Changing a nanobody against an FKBP-type domain

The target is the FKBP-type PPIase domain of the 46 kDa FK506-binding nuclear protein from Spodoptera frugiperda: GKVVMVYYEGRLKQNNKMFDNCVKGPGFKFRLGSKEVISGWDVGIAGMKVGGKRKIVCPPAMAYGAKGSPPVIPPNSTLVFEVDLKNVK

The binder starts as this nanobody: EVQLVESGGGVVQPGGSLRLSCAASGFTDSDYAMYWYRQAAGIERELIARINREGLTHYVDSVKGRFTISRDNSENTMYLQMNSLRAEDTGLYYCAASLRPYVSIDIELYWGQGTLVTVSS

Here is the predicted structure of the unmutated complex.
């Protein structure tokens, strides 16, 4: 239920190509555990401490599934995130 | 309030070029991803290009190699350089922006009013 702010890099597991990132400014802000983000994040970021870094691997079922999100995320993509927890409010 | 204003649309011959601009205001910095969508008559809007807050770009196959998205964060302006235009590129081109990254379940898009591009002889 806490609001968190993170830096992250997201890559496709199959080819290691980066599809999104946020590594400058105040970071991406969302309410953890509230289904504001893909389920792989709500599960994978839970319990992190400020200043912590975590590698999170999201299978398609916890990300964008069989549809993907073209043109950025192909169908059936496993996603790999490096997440840096910058703040909790 | 977030506002997006497109410009640069017009009539151009096949093989020609146009540069569209999208001026953004009401954002507190460059902390938003920006998008170009297009809508041909009778068809749903389609995303054609995306540039995130860090400058990372993506394109649909139909425009890859011909269109280039870019942004100037100092002027809060995004551009779409369209080269080698074809009749199929005719449509209303919309600028869009989101403060939420790709991992968000509910991506809230702010929209411009659109600028018309007509490719005809």
């Amino acid at each position: 239920g806490k609001v968190v702010m993170v830096y992250y890099e997201g890559r496709l597991k199959q080819n290691n190509k980066m599809f999104d990132n946020c590594v400058k400014g105040p970071g991406f802000k969302f309410r953890l555990g509230s289904k504001e983000v893909i389920s792989g994040w709500d599960v994978g970021i839970a319990g992190m401490k400020v200043g912590g870094k975590r590698k999170i691997v999201c299978p398609p079922a916890m990300a964008y599934g069989a549809k993907g999100s073209p043109p950025v995320i192909p169908p059936n993509s496993t996603l790999v995130f490096e997440v840096d927890l910058k703040n909790v409010k | 309030e977030v506002q997006l204003v497109e410009s640069g649309g017009g009539v151009v011959q096949p093989g020609g070029s146009l540069r569209l601009s999208c001026a953004a205001s009401g954002f507190t910095d460059s902390d938003y991803a920006m998008y170009w969508y297009r809508q041909a008559a009778g068809i749903e809007r389609e995303l054609i290009a995306r540039i995130n807050r860090e400058g990372l770009t993506h394109y649909v196959d139909s425009v890859k190699g011909r269109f280039t998205i870019s942004r100037d964060n100092s002027e809060n302006t995004m551009y779409l350089q369209m080269n080698s235009l074809r009749a199929e590129d005719t449509g209303l081109y919309y600028c869009a922006a989101s403060l939420r990254p790709y991992v968000s379940i509910d991506i809230e898009l702010y929209w411009g009013q659109g600028t018309l591009v007509t490719v005809s002889s």

The binder's CDR2 lies along target residues Met18 to Lys24, where binder Arg50 forms a salt bridge with target Asp20. CDR3 reaches into a largely hydrophobic pocket bordered by target Phe28, Val37, Ile38, Trp41, Tyr64 and Phe81, while the framework rests on target Pro71.

All structures and outcomes here are computed, so they are plausible estimates rather than measurements. Residues are numbered sequentially along each chain, not by an antibody scheme. Each mutant is made from, and compared with, the best design so far, called the incumbent.

1. Q: Binder Leu56 in CDR2 lies against target Met18, Phe19 and Asp20. What does L56G do? A: It is predicted to weaken binding. The mutant cannot be placed reliably on the target, but glycine presumably leaves bare the surface that leucine covers.

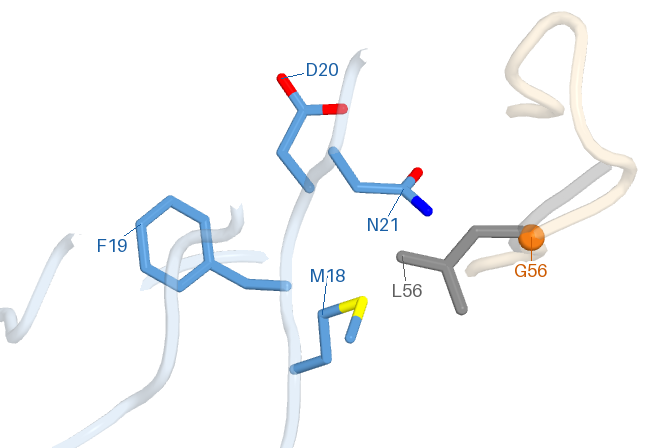
L56G laid onto the incumbent's pose, with the old side chain gray, the new residue orange, and target Met18 to Asn21 blue. The close-ups each come from a single predicted structure, whose polar contacts are dashed; some don't hold up in repeat predictions, and the text doesn't count them.

2. Q: Binder Val103 in CDR3 sits among target Val37, Ile38, Trp41 and Phe81. How does V103H fare? A: Predicted affinity stays about level, and the incumbent remains. Histidine keeps the backbone hydrogen bonds, adds a bond to target Tyr8 and reaches Phe28, perhaps offsetting lost packing against Val37 and Ile38.

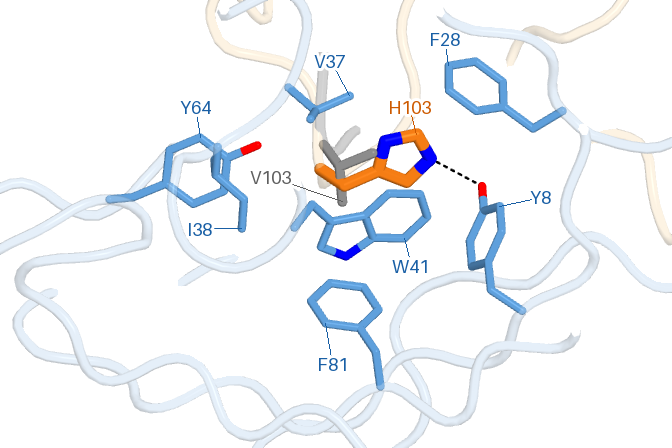
V103H among target Tyr8, Phe28, Val37, Ile38, Trp41 and Phe81.

3. Q: Binder Asn52 in CDR2 hydrogen-bonds to target Asp20 and Asn21. What follows from N52Y? A: The modelled interaction gets much weaker, and no dependable pose emerges. A bulky ring probably cannot reproduce the small amide's close hydrogen bonds.

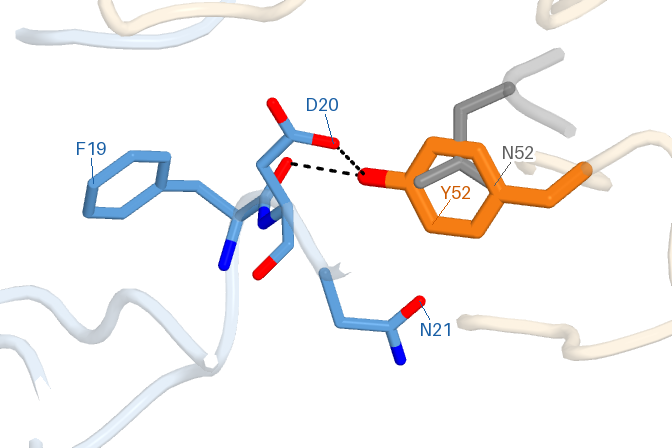
N52Y beside target Phe19, Asp20 and Asn21.

4. Q: Binder Glu54 in CDR2 lies along target Asn21 to Lys24, bonding to the backbone, while binder Arg100 in CDR3 has no steady contact. What about E54Y with R100Y? A: The modelled interface deteriorates. Binder Tyr54 keeps glutamate's contacts and Tyr100 finds no stable partner. Binder Lys64 now approaches target Lys17, a possible repulsion, but neither change can be blamed alone.

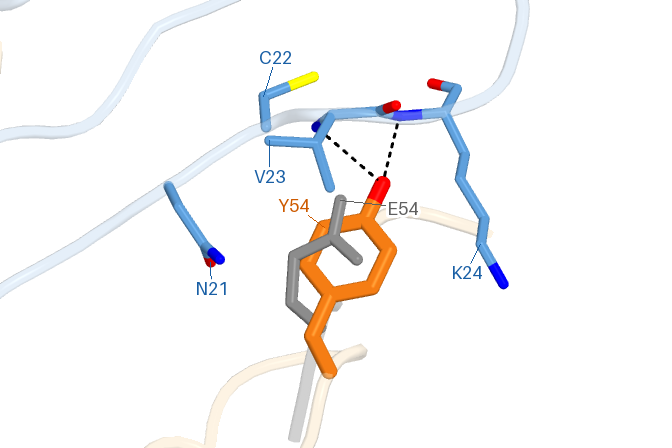
E54Y beside target Asn21, Cys22, Val23 and Lys24.

5. Q: In CDR2, binder Arg53 grazes target Cys22, and binder Leu56 covers target Met18 to Asp20. What do R53K and L56N do together? A: The pair is predicted to be harmful. The pose is uncertain and the changes are not separated, though losing leucine's nonpolar surface would fit the L56G result.

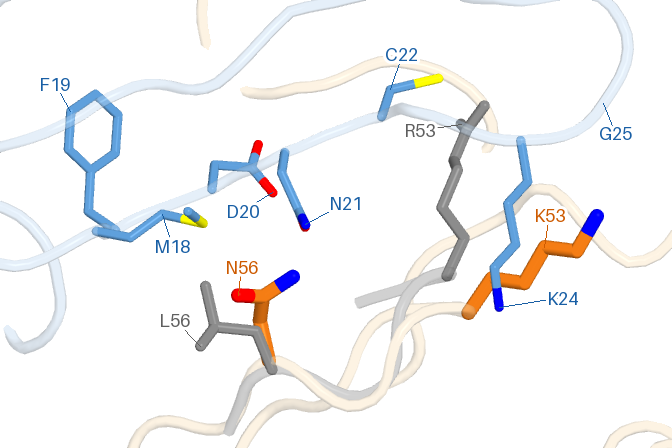
R53K and L56N laid onto the incumbent's pose, near target Met18 to Cys22.

6. Q: In CDR3, binder Pro101 touches target Phe28, and binder Tyr102 meets target Asp20, Ser69, Val72 and Ile73. What comes of P101N with Y102P? A: The pair is predicted to be harmless, but is not kept. Binder Pro102 gives up the contacts with target Ser69, Val72 and Ile73, while binder Asn101 gains a hydrogen bond to target Tyr8. That bond, or proline's rigidity, may compensate.

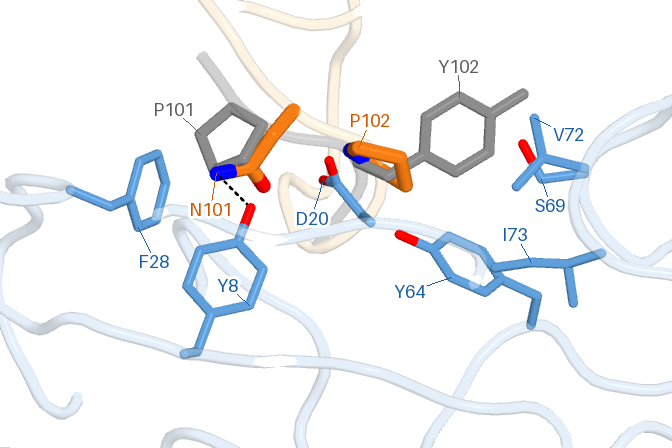
P101N and Y102P with target Tyr8, Asp20, Phe28, Ser69, Val72 and Ile73.

7. Q: What if binder Pro101, against target Phe28, changes alone through P101S? A: The modelled interaction is about as strong as before, so the incumbent stays. Serine still touches target Phe28 and bonds to Tyr8, but binder Val103 loses its backbone bond to target Tyr64, possibly an even trade.

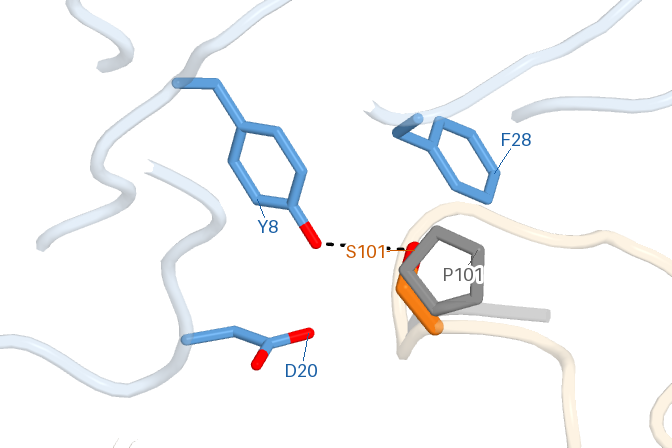
P101S near target Tyr8, Asp20 and Phe28.

8. Q: Binder Glu54 hydrogen-bonds to the backbone of target Val23 and Lys24. What does the charge reversal E54R do? A: Predicted affinity decreases. There is no trustworthy pose to inspect, but a positive side chain plausibly sits poorly beside target Lys24.

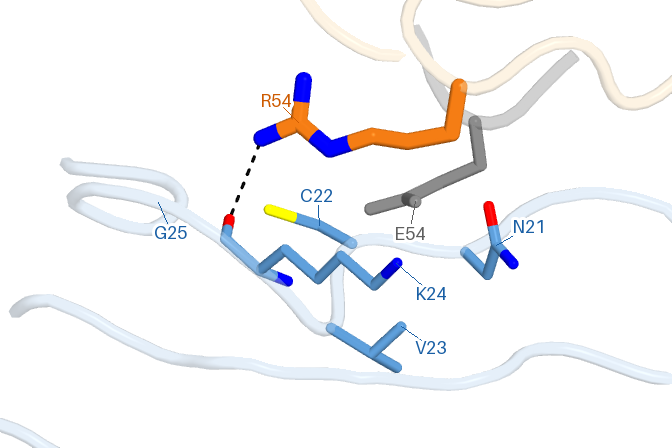
E54R beside target Asn21 to Gly25.

9. Q: Binder Pro101 rests on target Phe28, and binder Val103 occupies the pocket. How does P101G with V103P fare? A: The modelled interface improves greatly, and this mutant becomes the incumbent. Binder Pro103 keeps valine's contacts and adds target Tyr8 and Phe28, while binder Gly101 only skims the surface. Binder Tyr102 gains contact with target Phe19, and one of its backbone bonds shifts from target Tyr64 to Tyr8. Glycine may let the loop seat the proline ring among the aromatics, but the credit belongs to the pair.

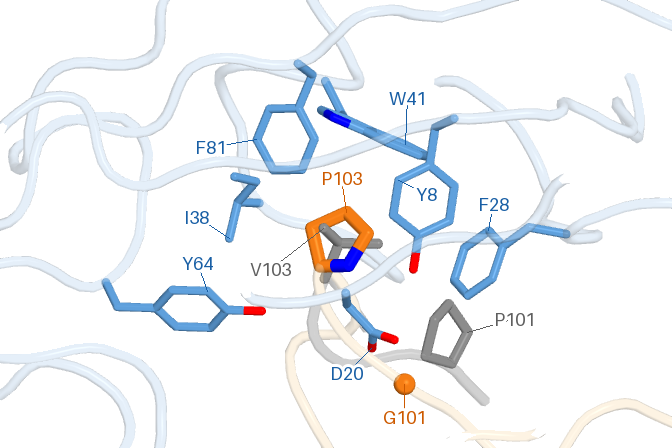
P101G and V103P among target Tyr8, Phe28, Ile38, Trp41 and Phe81.

10. Q: Binder Pro103 now fills the pocket, and the backbone of neighboring Ser104 bonds to target Tyr64. What about P103L with S104H? A: Together they are predicted to weaken binding severely. Binder Leu103 loses the pocket packing and the backbone bond to target Ile38, while binder His104 leans on target Phe28. The larger side chains appear to unseat the loop.

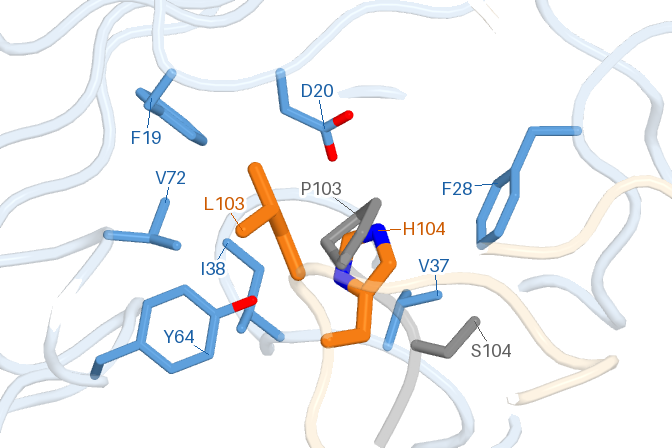
P103L and S104H, with the old binder laid onto the new pose, near target Phe28, Val37, Ile38 and Tyr64.

11. Q: In this incumbent, binder Arg100 brushes target Phe28 to Phe30, Glu36 and Val37. What does R100W do? A: Predicted affinity increases, and the change is carried forward. Tryptophan settles against target Phe28 and Glu36, and binder Arg53 gains a bond to the backbone of target Lys24. A broad ring likely covers the pocket's rim better than flexible arginine.

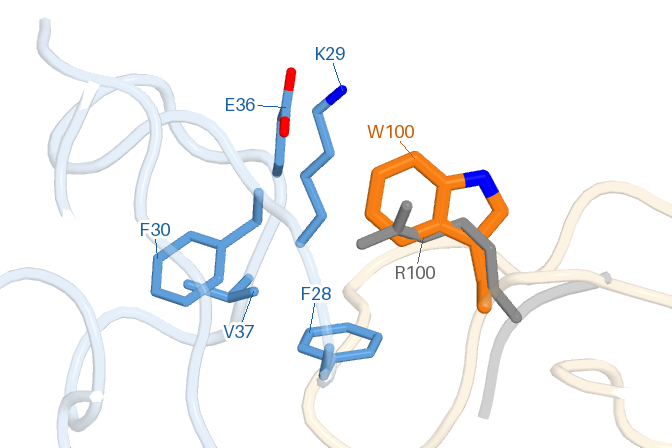
R100W beside target Phe28, Lys29, Phe30, Glu36 and Val37.

12. Q: Binder Asp29 in CDR1 only just reaches target Pro26. What is the effect of D29F? A: It is predicted to be helpful, giving a new incumbent. Phenylalanine makes no lasting target contact, and binder Arg53 switches its bond from the backbone of target Lys24 to that of Gly27. These contacts do not clearly explain the gain.

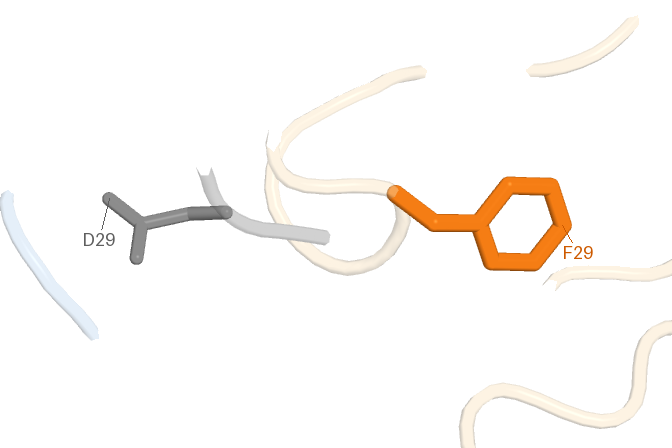
D29F, with the old binder laid onto the new pose and no target residue close enough to draw.

13. Q: Binder Ile105 in CDR3 lies along target Lys35 to Ile38. How does I105K fare? A: Predicted affinity hardly moves, and isoleucine stays. Lysine packs only against target Val37 but preserves the backbone bond to Glu36, which may matter more than the side chain here.

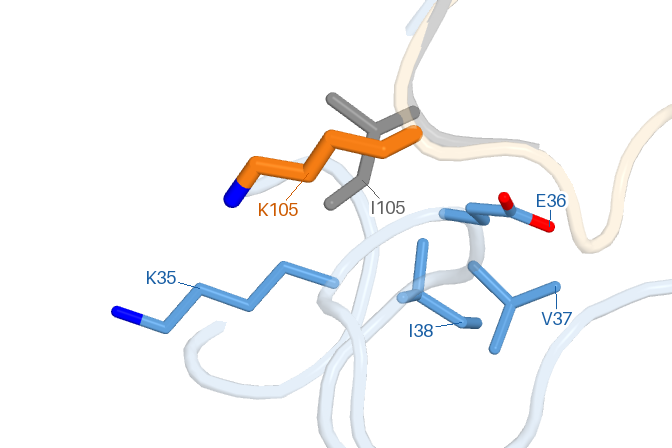
I105K along target Lys35, Glu36, Val37 and Ile38.

14. Q: Binder Glu54 now also forms a salt bridge with target Lys24. What happens with E54D? A: The modelled interaction gets weaker. Aspartate keeps the bonds to the target backbone but loses the salt bridge and the packing against Val23, probably because it is one carbon shorter.

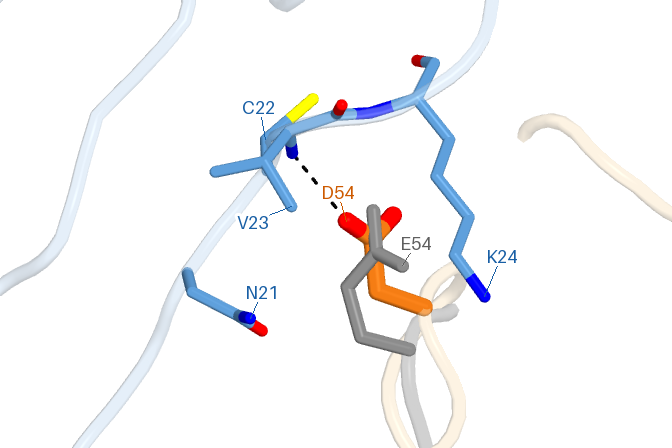
E54D beside target Asn21, Cys22, Val23 and Lys24.

15. Q: Binder Tyr102 nestles against target Phe19, Asp20, Ser69, Val72 and Ile73. What does Y102M do? A: The modelled interface deteriorates sharply. Methionine keeps most contacts, trading target Ser69 for Tyr64, which seems too little to explain the drop. A flexible chain may brace this loop less well than a ring.

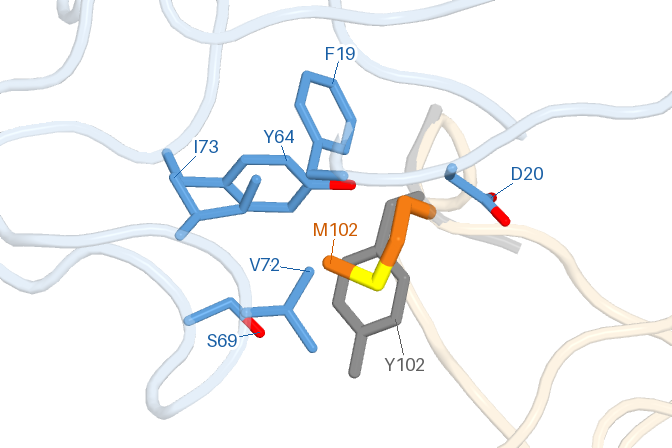
Y102M among target Phe19, Asp20, Tyr64, Ser69, Val72 and Ile73.

16. Q: Binder Ser104 meets target Tyr64 through a backbone hydrogen bond. What about S104D? A: It is predicted to be very harmful. Aspartate keeps that bond and touches target Phe28, while binder Trp100 loses contact with target Glu36. A negative charge is probably costly near both an aromatic ring and another acid.

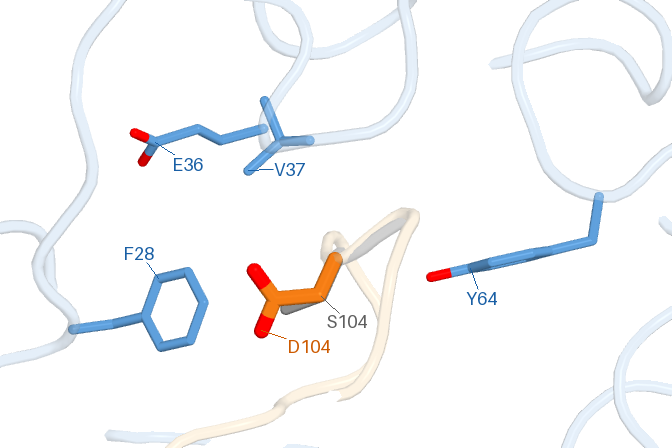
S104D near target Phe28, Glu36, Val37 and Tyr64.

17. Q: Binder Tyr102 spans target Phe19, Asp20 and the Ser69 loop. What follows from Y102I? A: Predicted affinity decreases steeply. Like methionine, isoleucine loses target Ser69 and picks up Tyr64, so hydrophobicity alone seems insufficient. Proline's tolerance alongside binder Asn101 suggests that the requirement depends on shape and on the surrounding loop.

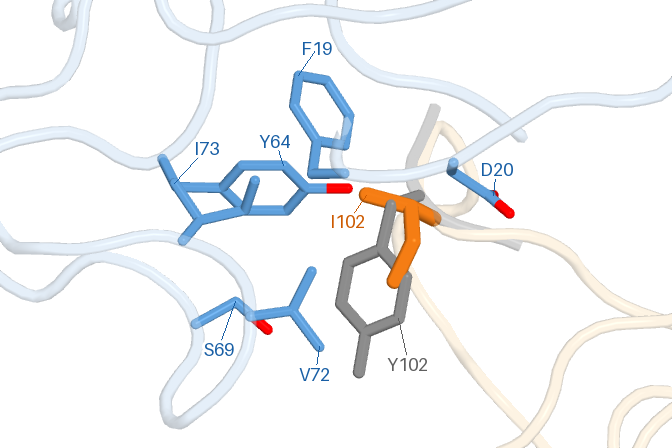
Y102I among target Phe19, Asp20, Tyr64, Ser69, Val72 and Ile73.

18. Q: Binder Gly101 lightly touches target Tyr8, Asp20, Phe28 and Tyr64. How does G101D fare? A: It is predicted to weaken binding greatly. The new carboxylate sits close to target Asp20, and binder Tyr102 loses its backbone bond to target Tyr64. Repulsion is a likely cause, since uncharged proline, serine and asparagine are accommodated in the earlier loop.

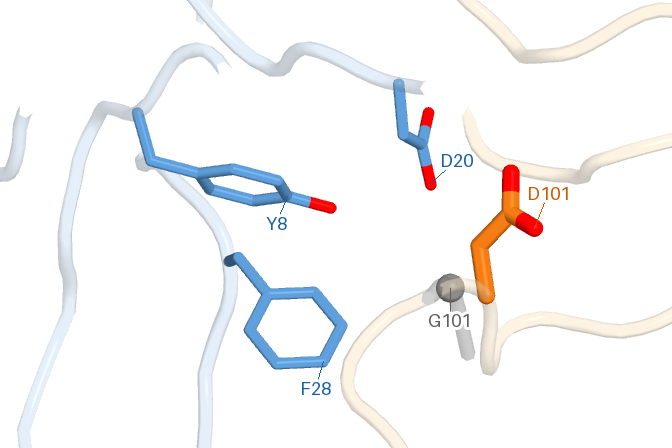
G101D near target Tyr8, Asp20 and Phe28.

The best design overall carries D29F, R100W, P101G and V103P, and its modelled interaction is much stronger than that of the start, with a confidently predicted interface: EVQLVESGGGVVQPGGSLRLSCAASGFTFSDYAMYWYRQAAGIERELIARINREGLTHYVDSVKGRFTISRDNSENTMYLQMNSLRAEDTGLYYCAASLWGYPSIDIELYWGQGTLVTVSS

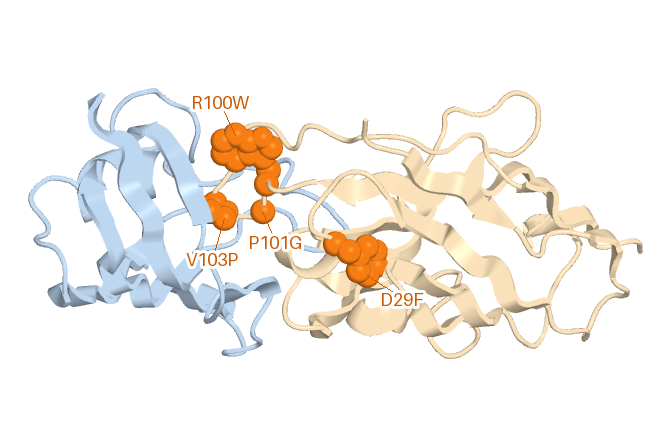
The final complex, with the target pale blue, the binder pale orange and the side chains that differ from the start as orange spheres.

In the binder's CDR3, the predictions favor a compact proline at 103 in the aromatic pocket, paired with glycine at 101. Around that pair they favor tryptophan at 100 on the rim, tyrosine at 102 and small, neutral serine at 104. Backbone bonds to target Asp20, Glu36, Ile38 and Tyr64 hold the loop, and binder position 105 tolerates lysine as well as isoleucine.

In CDR2, they favor the small amide of Asn52, the charge and reach of Glu54 and the nonpolar bulk of Leu56. Phenylalanine at binder position 29 is also favored, for unclear reasons. The predictions argue against acids at binder positions 101 and 104, methionine or isoleucine at 102, enlarging 103 and 104 together, and a bulky ring at 52.